User: What surface does this minibinder cover on its target, bacterial D,D-heptose 1,7-bisphosphate phosphatase?

Target: MKNKALFLDRDGTINVDYAYVYKTEDFKFVDGIVELCQKAQEKGYKIIVITNQSGVERGYYTFDDMNNFNEFMKSEFEKSGVKITDIYCCPYLEHPDRKPAPGMFIRAGKEHNIDMKNSVSTGDKKRDIDAARASGIVKNFLFSDKEEADYQTVKKLTDIIQYL

Starting binder: MTTREQIVQFVKNHLDLGANFLKYMAEADPEEFKRRLQIAAKAAKEYREELQAFLDQLEEEEAQ

Expert: Mostly loops. The binder's first helix runs along target residues Y18 to K23 and reaches G59 and Y60, while its second helix faces a charged patch that includes the target's R58, E94 and R98. Every structure and outcome here is computed by a model, with no binding measured.

User: What do G18S, F21Q and Y24R do together?

Expert: Predicted binding is improved, and this variant becomes the parent sequence. All three changes lie in helix 1. Q21 keeps the backbone hydrogen bond that F21 makes to target G59, and adds a hydrogen bond to the target's R58 backbone and packing against Y60. R24 rests on target G59 as the tyrosine does, and binder position 18 has no stable contact either way. Glutamine plausibly suits exposed loop backbone, but the pose also shifts, and no single change can take the credit.

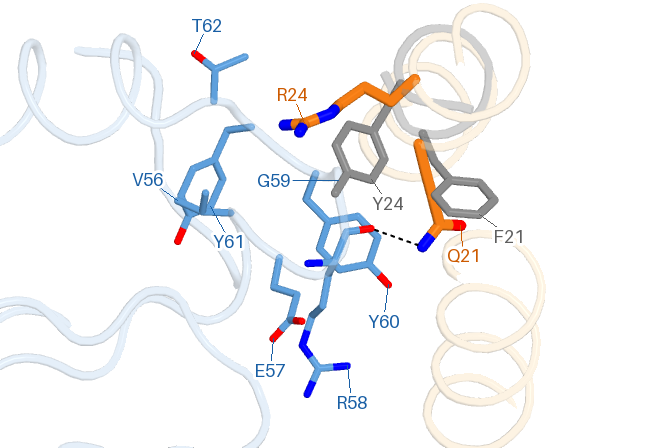
Y24R and F21Q beside target R58, G59 and Y60, with old side chains gray, new ones orange and target residues blue. Only one of the repeated predictions is pictured each time, with dashes for its possible hydrogen bonds; the text goes by what most predictions agree on, which may be fewer bonds.

User: And adding L17F with D29S?

Expert: The pair is predicted to boost binding and is carried forward. In helix 1, L17 touches target Y20, Y22 and Y60, whereas F17 touches A19, Y20 and Y60. Binder R24 also gains a hydrogen bond to the target's G59 backbone. An aromatic ring may fit well among the tyrosines, though the loop change D29S could contribute without a direct contact.

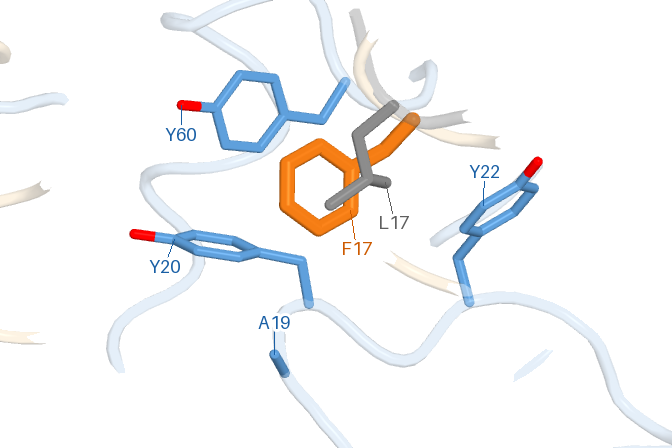
L17F among target A19, Y20, Y22 and Y60.

User: What about D16S, F17R and A43L?

Expert: This variant is far less likely to bind, by the model. It removes D16's salt bridge to target K23, puts a charge in F17's aromatic surroundings, and enlarges helix 2's A43, which sits against target R58 and L93. Any of these might hurt, and the binder cannot be placed reliably.

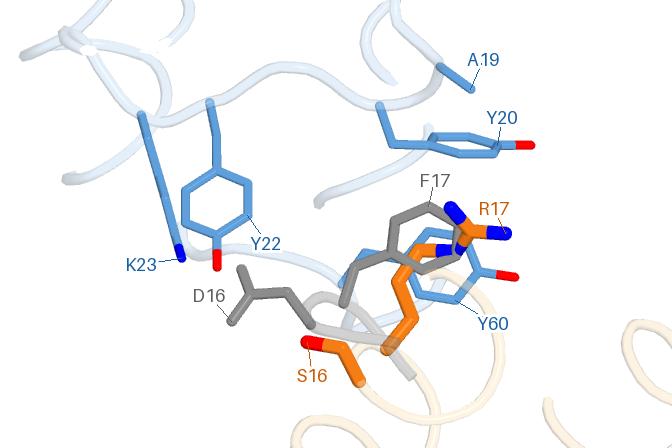
F17R and D16S near target Y20, K23 and Y60.

User: How do N20V, K42Y and E46K fare?

Expert: Predicted binding is sharply reduced, with no dependable pose. In the parent sequence, N20 hydrogen-bonds to target Y22 and the Y60 backbone, K42 pairs with target E94, and E46 with target R58 and R98. Valine's side chain cannot hydrogen-bond, tyrosine lacks the positive charge, and a lysine facing two arginines is probably repelled.

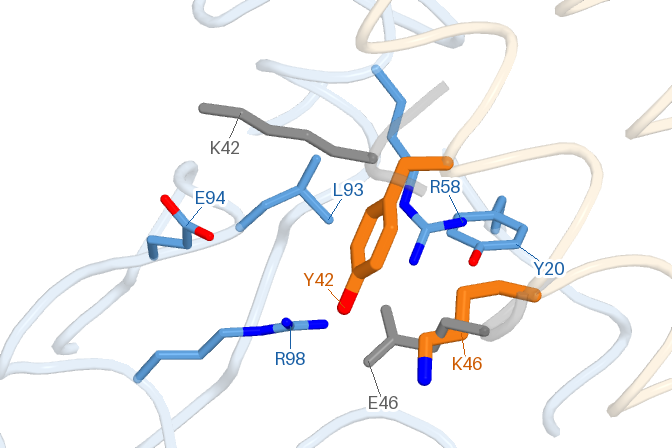
K42Y and E46K laid onto the parent's pose, near target R58, E94 and R98.

User: What does Q38K do alone?

Expert: It is predicted to diminish binding. Neither residue at this helix 2 position holds a lasting contact with the target, so the contacts do not explain the result.

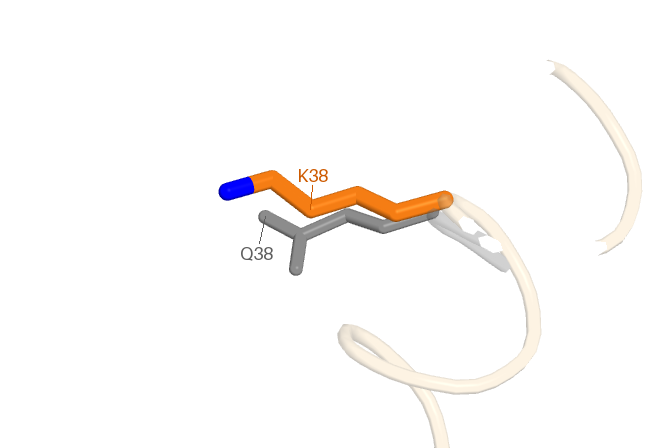
Q38K, with no target residue close enough to draw.

User: And D16E?

Expert: Predicted binding is greatly reduced. The salt bridge from helix 1 to target K23 survives, but the longer side chain brings its negative charge near target D26. Repulsion is a likely cause, suggesting that reach matters here as well as charge.

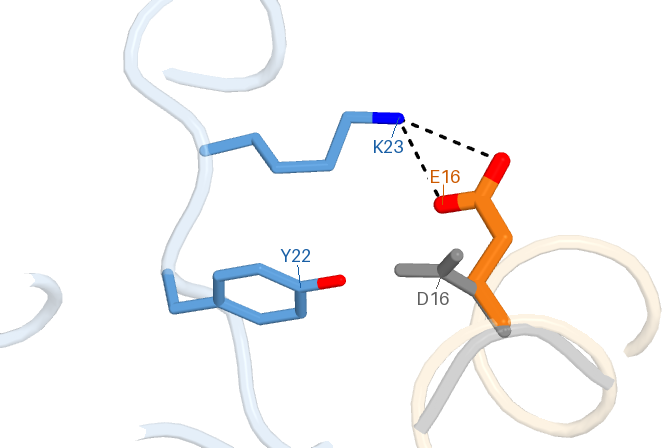
D16E beside target Y22 and K23.

User: What happens with Y47N and E50N?

Expert: The model makes binding much less likely. In helix 2, E50 packs against and hydrogen-bonds to target Y20 and forms a salt bridge with target R58, while Y47 only grazes target R58 and Y60. Neither asparagine keeps a stable contact. Losing E50's length and charge seems the greater cost, though the changes are not separated.

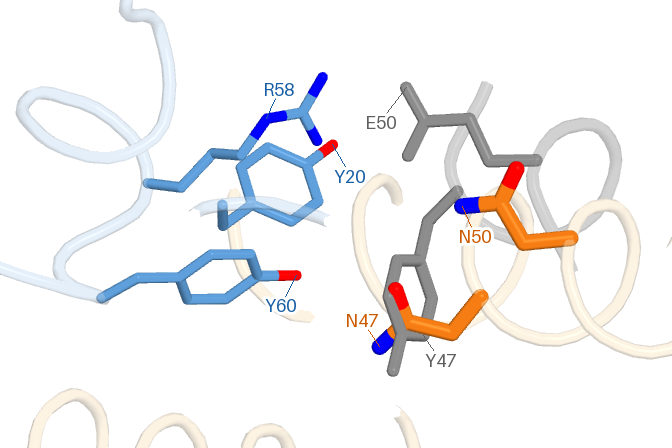
E50N and Y47N near target Y20, R58 and Y60.

User: How about N20I, K42N and A43N?

Expert: They are predicted to diminish binding severely, leaving the binder's position uncertain. Isoleucine cannot supply N20's side-chain hydrogen bonding, N42 has no charge to offer target E94, and N43 may crowd target R58 and L93. Their individual shares are unknown.

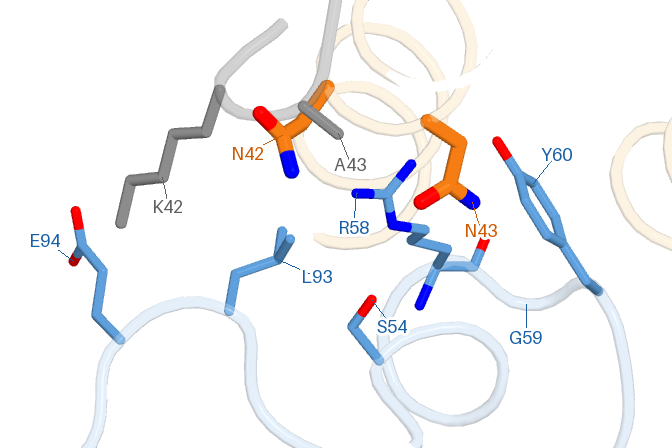
A43N and K42N laid onto the parent's pose, near target R58, L93 and E94.

User: And D16L with E46H?

Expert: Predicted binding is much reduced, and no trustworthy complex emerges. Each helix loses an acid that pairs with the target, D16 with K23 and E46 with R58 and R98. Leucine and a mostly neutral histidine are unlikely to replace those salt bridges.

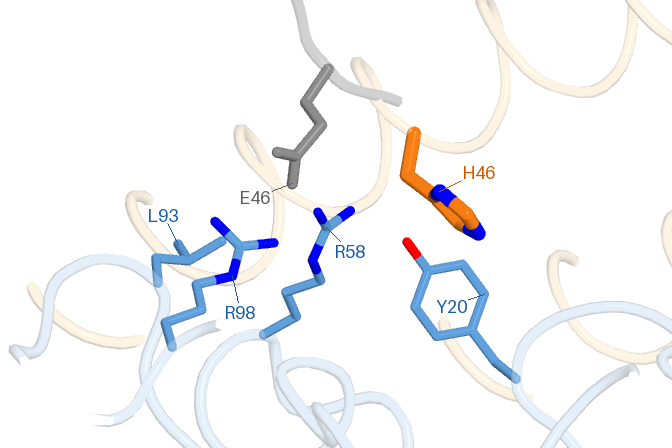
E46H laid onto the parent's pose, near target R58 and R98.

User: What does M1Y do?

Expert: It leaves the design far less likely to bind, by the model. M1, in the loop before helix 1, lies against target Y18 in the parent sequence. With tyrosine the model finds no convincing arrangement, and that terminal contact hardly explains so large an effect.

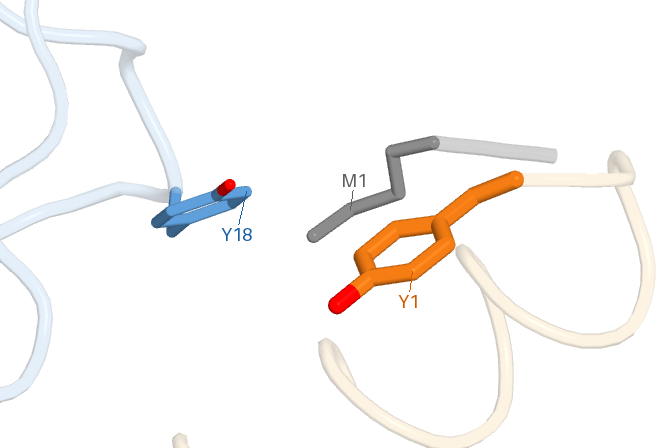
M1Y beside target Y18.

User: What about R36Q with E46H?

Expert: Predicted binding is heavily reduced, and the pose is unreliable. R36 only brushes target G59, so losing E46's salt bridges is the likelier cause. Every variant so far that replaces E46 fares badly, although each carries other changes.

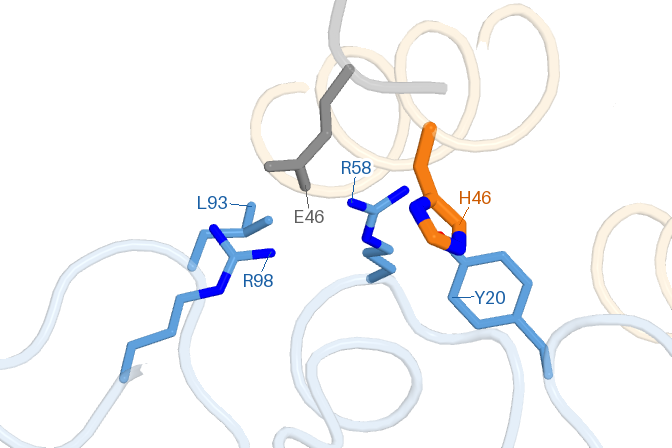
E46H overlaid on the parent's pose, with target Y20, R58, L93 and R98.

User: How does A43D fare?

Expert: This change is predicted to diminish binding. Alanine's packing on target R58 and L93 gives way to a salt bridge with R58, plus a hydrogen bond and packing with Y60. However, binder Q9, F10 and N13 lose their packing on target Y18 and A19, so the local gains appear to come at helix 1's expense.

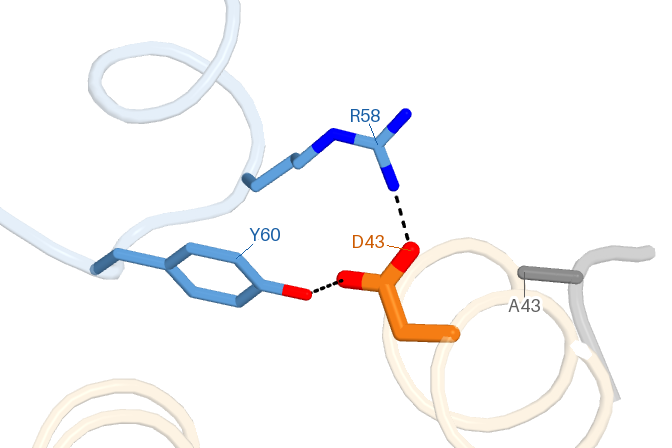
A43D near target R58 and Y60, with the old binder laid onto the new pose.

User: And V8I?

Expert: The variant is more likely to bind, by the model, and becomes the parent sequence. Neither side chain at this helix 1 position steadily touches the target, so contacts offer no explanation. Isoleucine might improve the binder's own packing or helix stability.

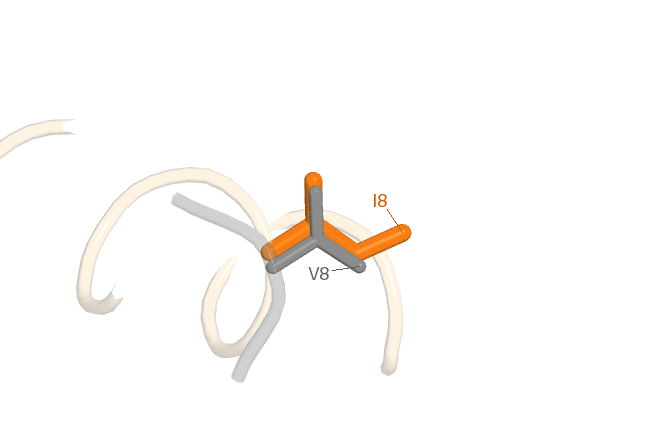
V8I, with no target residue near enough to show.

User: What does Q21R do?

Expert: Predicted binding is strongly reduced. The backbone hydrogen bond to target G59 remains, but glutamine's bond to the target's R58 backbone and its packing on Y60 disappear. Arginine may be too long for this spot, or poorly tolerated beside the positive R58.

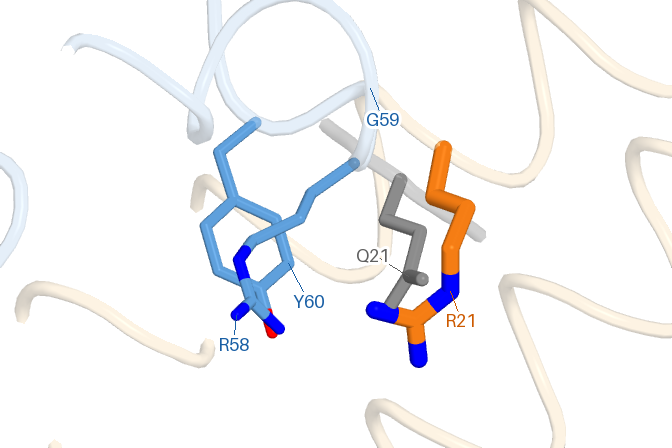
Q21R beside target R58, G59 and Y60.

User: What about Q6V, Q21K and R24A?

Expert: Binding becomes far less likely, by the model, which cannot settle on a placement. In the parent's helix 1, Q6 lies against target Y18, and R24 packs and hydrogen-bonds at target G59. Shorter side chains may forfeit those contacts, and K21 may share the difficulty of arginine at that position.

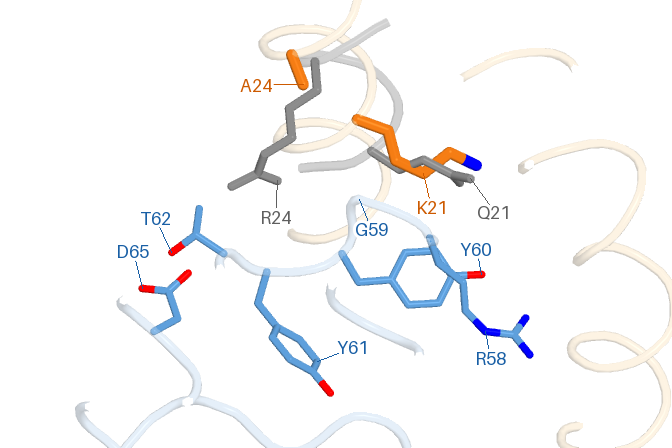
Q21K and R24A near target R58, G59 and Y60.

User: And F17W, Q21Y and Y47I?

Expert: Together they are predicted to diminish binding greatly, with no reliable pose to inspect. F17 and Q21 both lean on target Y60, so bulkier replacements could crowd it. The change at Y47, a marginal contact, cannot be judged separately.

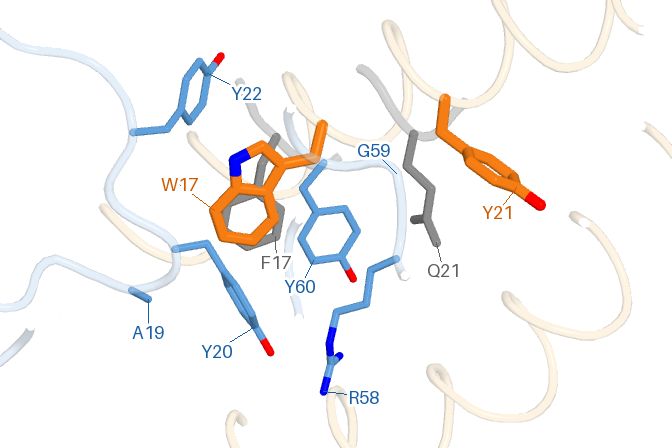
F17W and Q21Y near target Y20, R58 and Y60.

User: How do Q6Y and Y47F fare?

Expert: Predicted binding is reduced by a wide margin. Y6 still rests on target Y18, while F47 loses the light touch on target R58 and Y60. Some packing appears elsewhere, but binder Q9 loses its hydrogen bond to target D26, and binder N13 its bond to the target's A19 backbone. The larger residue at position 6 may disturb these neighbors, though Y47F could also matter.

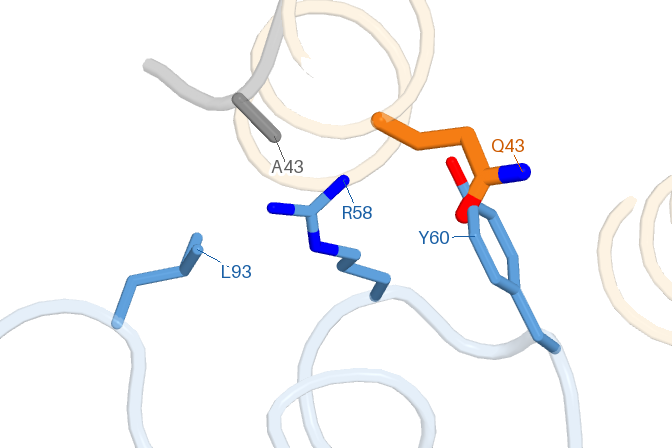
A43Q laid onto the parent's pose, near target R58, Y60 and L93.

User: That leaves out A43Q, which comes just before the Q6Y and Y47F variant. What does it do?

Expert: It is predicted to diminish binding steeply, and the model cannot place the binder with confidence. Glutamine probably needs more room than alanine's spot against target R58 and L93 allows, which fits the results with leucine, asparagine and aspartate. Neither this variant nor the one with Q6Y and Y47F is carried forward.

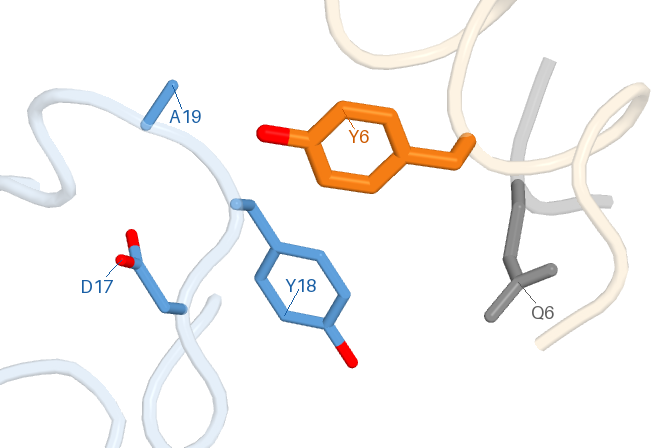
Q6Y near target D17, Y18 and A19, with the old binder laid onto the new pose.

User: Which design is best overall?

Expert: The one carrying V8I, L17F, G18S, F21Q, Y24R and D29S, whose predicted binding is greatly improved over the start, with a confidently modelled interface.

Final binder: MTTREQIIQFVKNHLDFSANQLKRMAEASPEEFKRRLQIAAKAAKEYREELQAFLDQLEEEEAQ

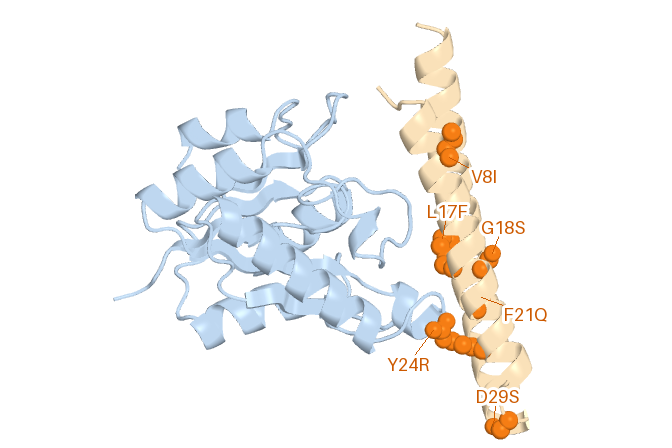
The final complex, with the target pale blue, the binder pale orange and side chains that differ from the start as orange spheres.

User: What does this target want from a binder?

Expert: On helix 1, the predictions favor phenylalanine at 17 against target A19, Y20 and Y60, surrounded by amides: N13, N20 and Q21 hydrogen-bond to the target's loop backbone, and Q9 to target D26. They prefer a short acid at 16 for target K23, and the best design has R24 against target G59.

On helix 2, they favor a small alanine at 43 and complementary charges: E46 for target R58 and R98, E50 for target R58 and Y20, and K42 for target E94, although the evidence for these charges comes from combined changes.

They disfavor removing those charges, lengthening the acid at 16, putting a positive residue at 21 or enlarging 43. Binder positions 1, 8 and 38 also affect predicted binding, so a residue with little or no target contact should not be assumed free to change.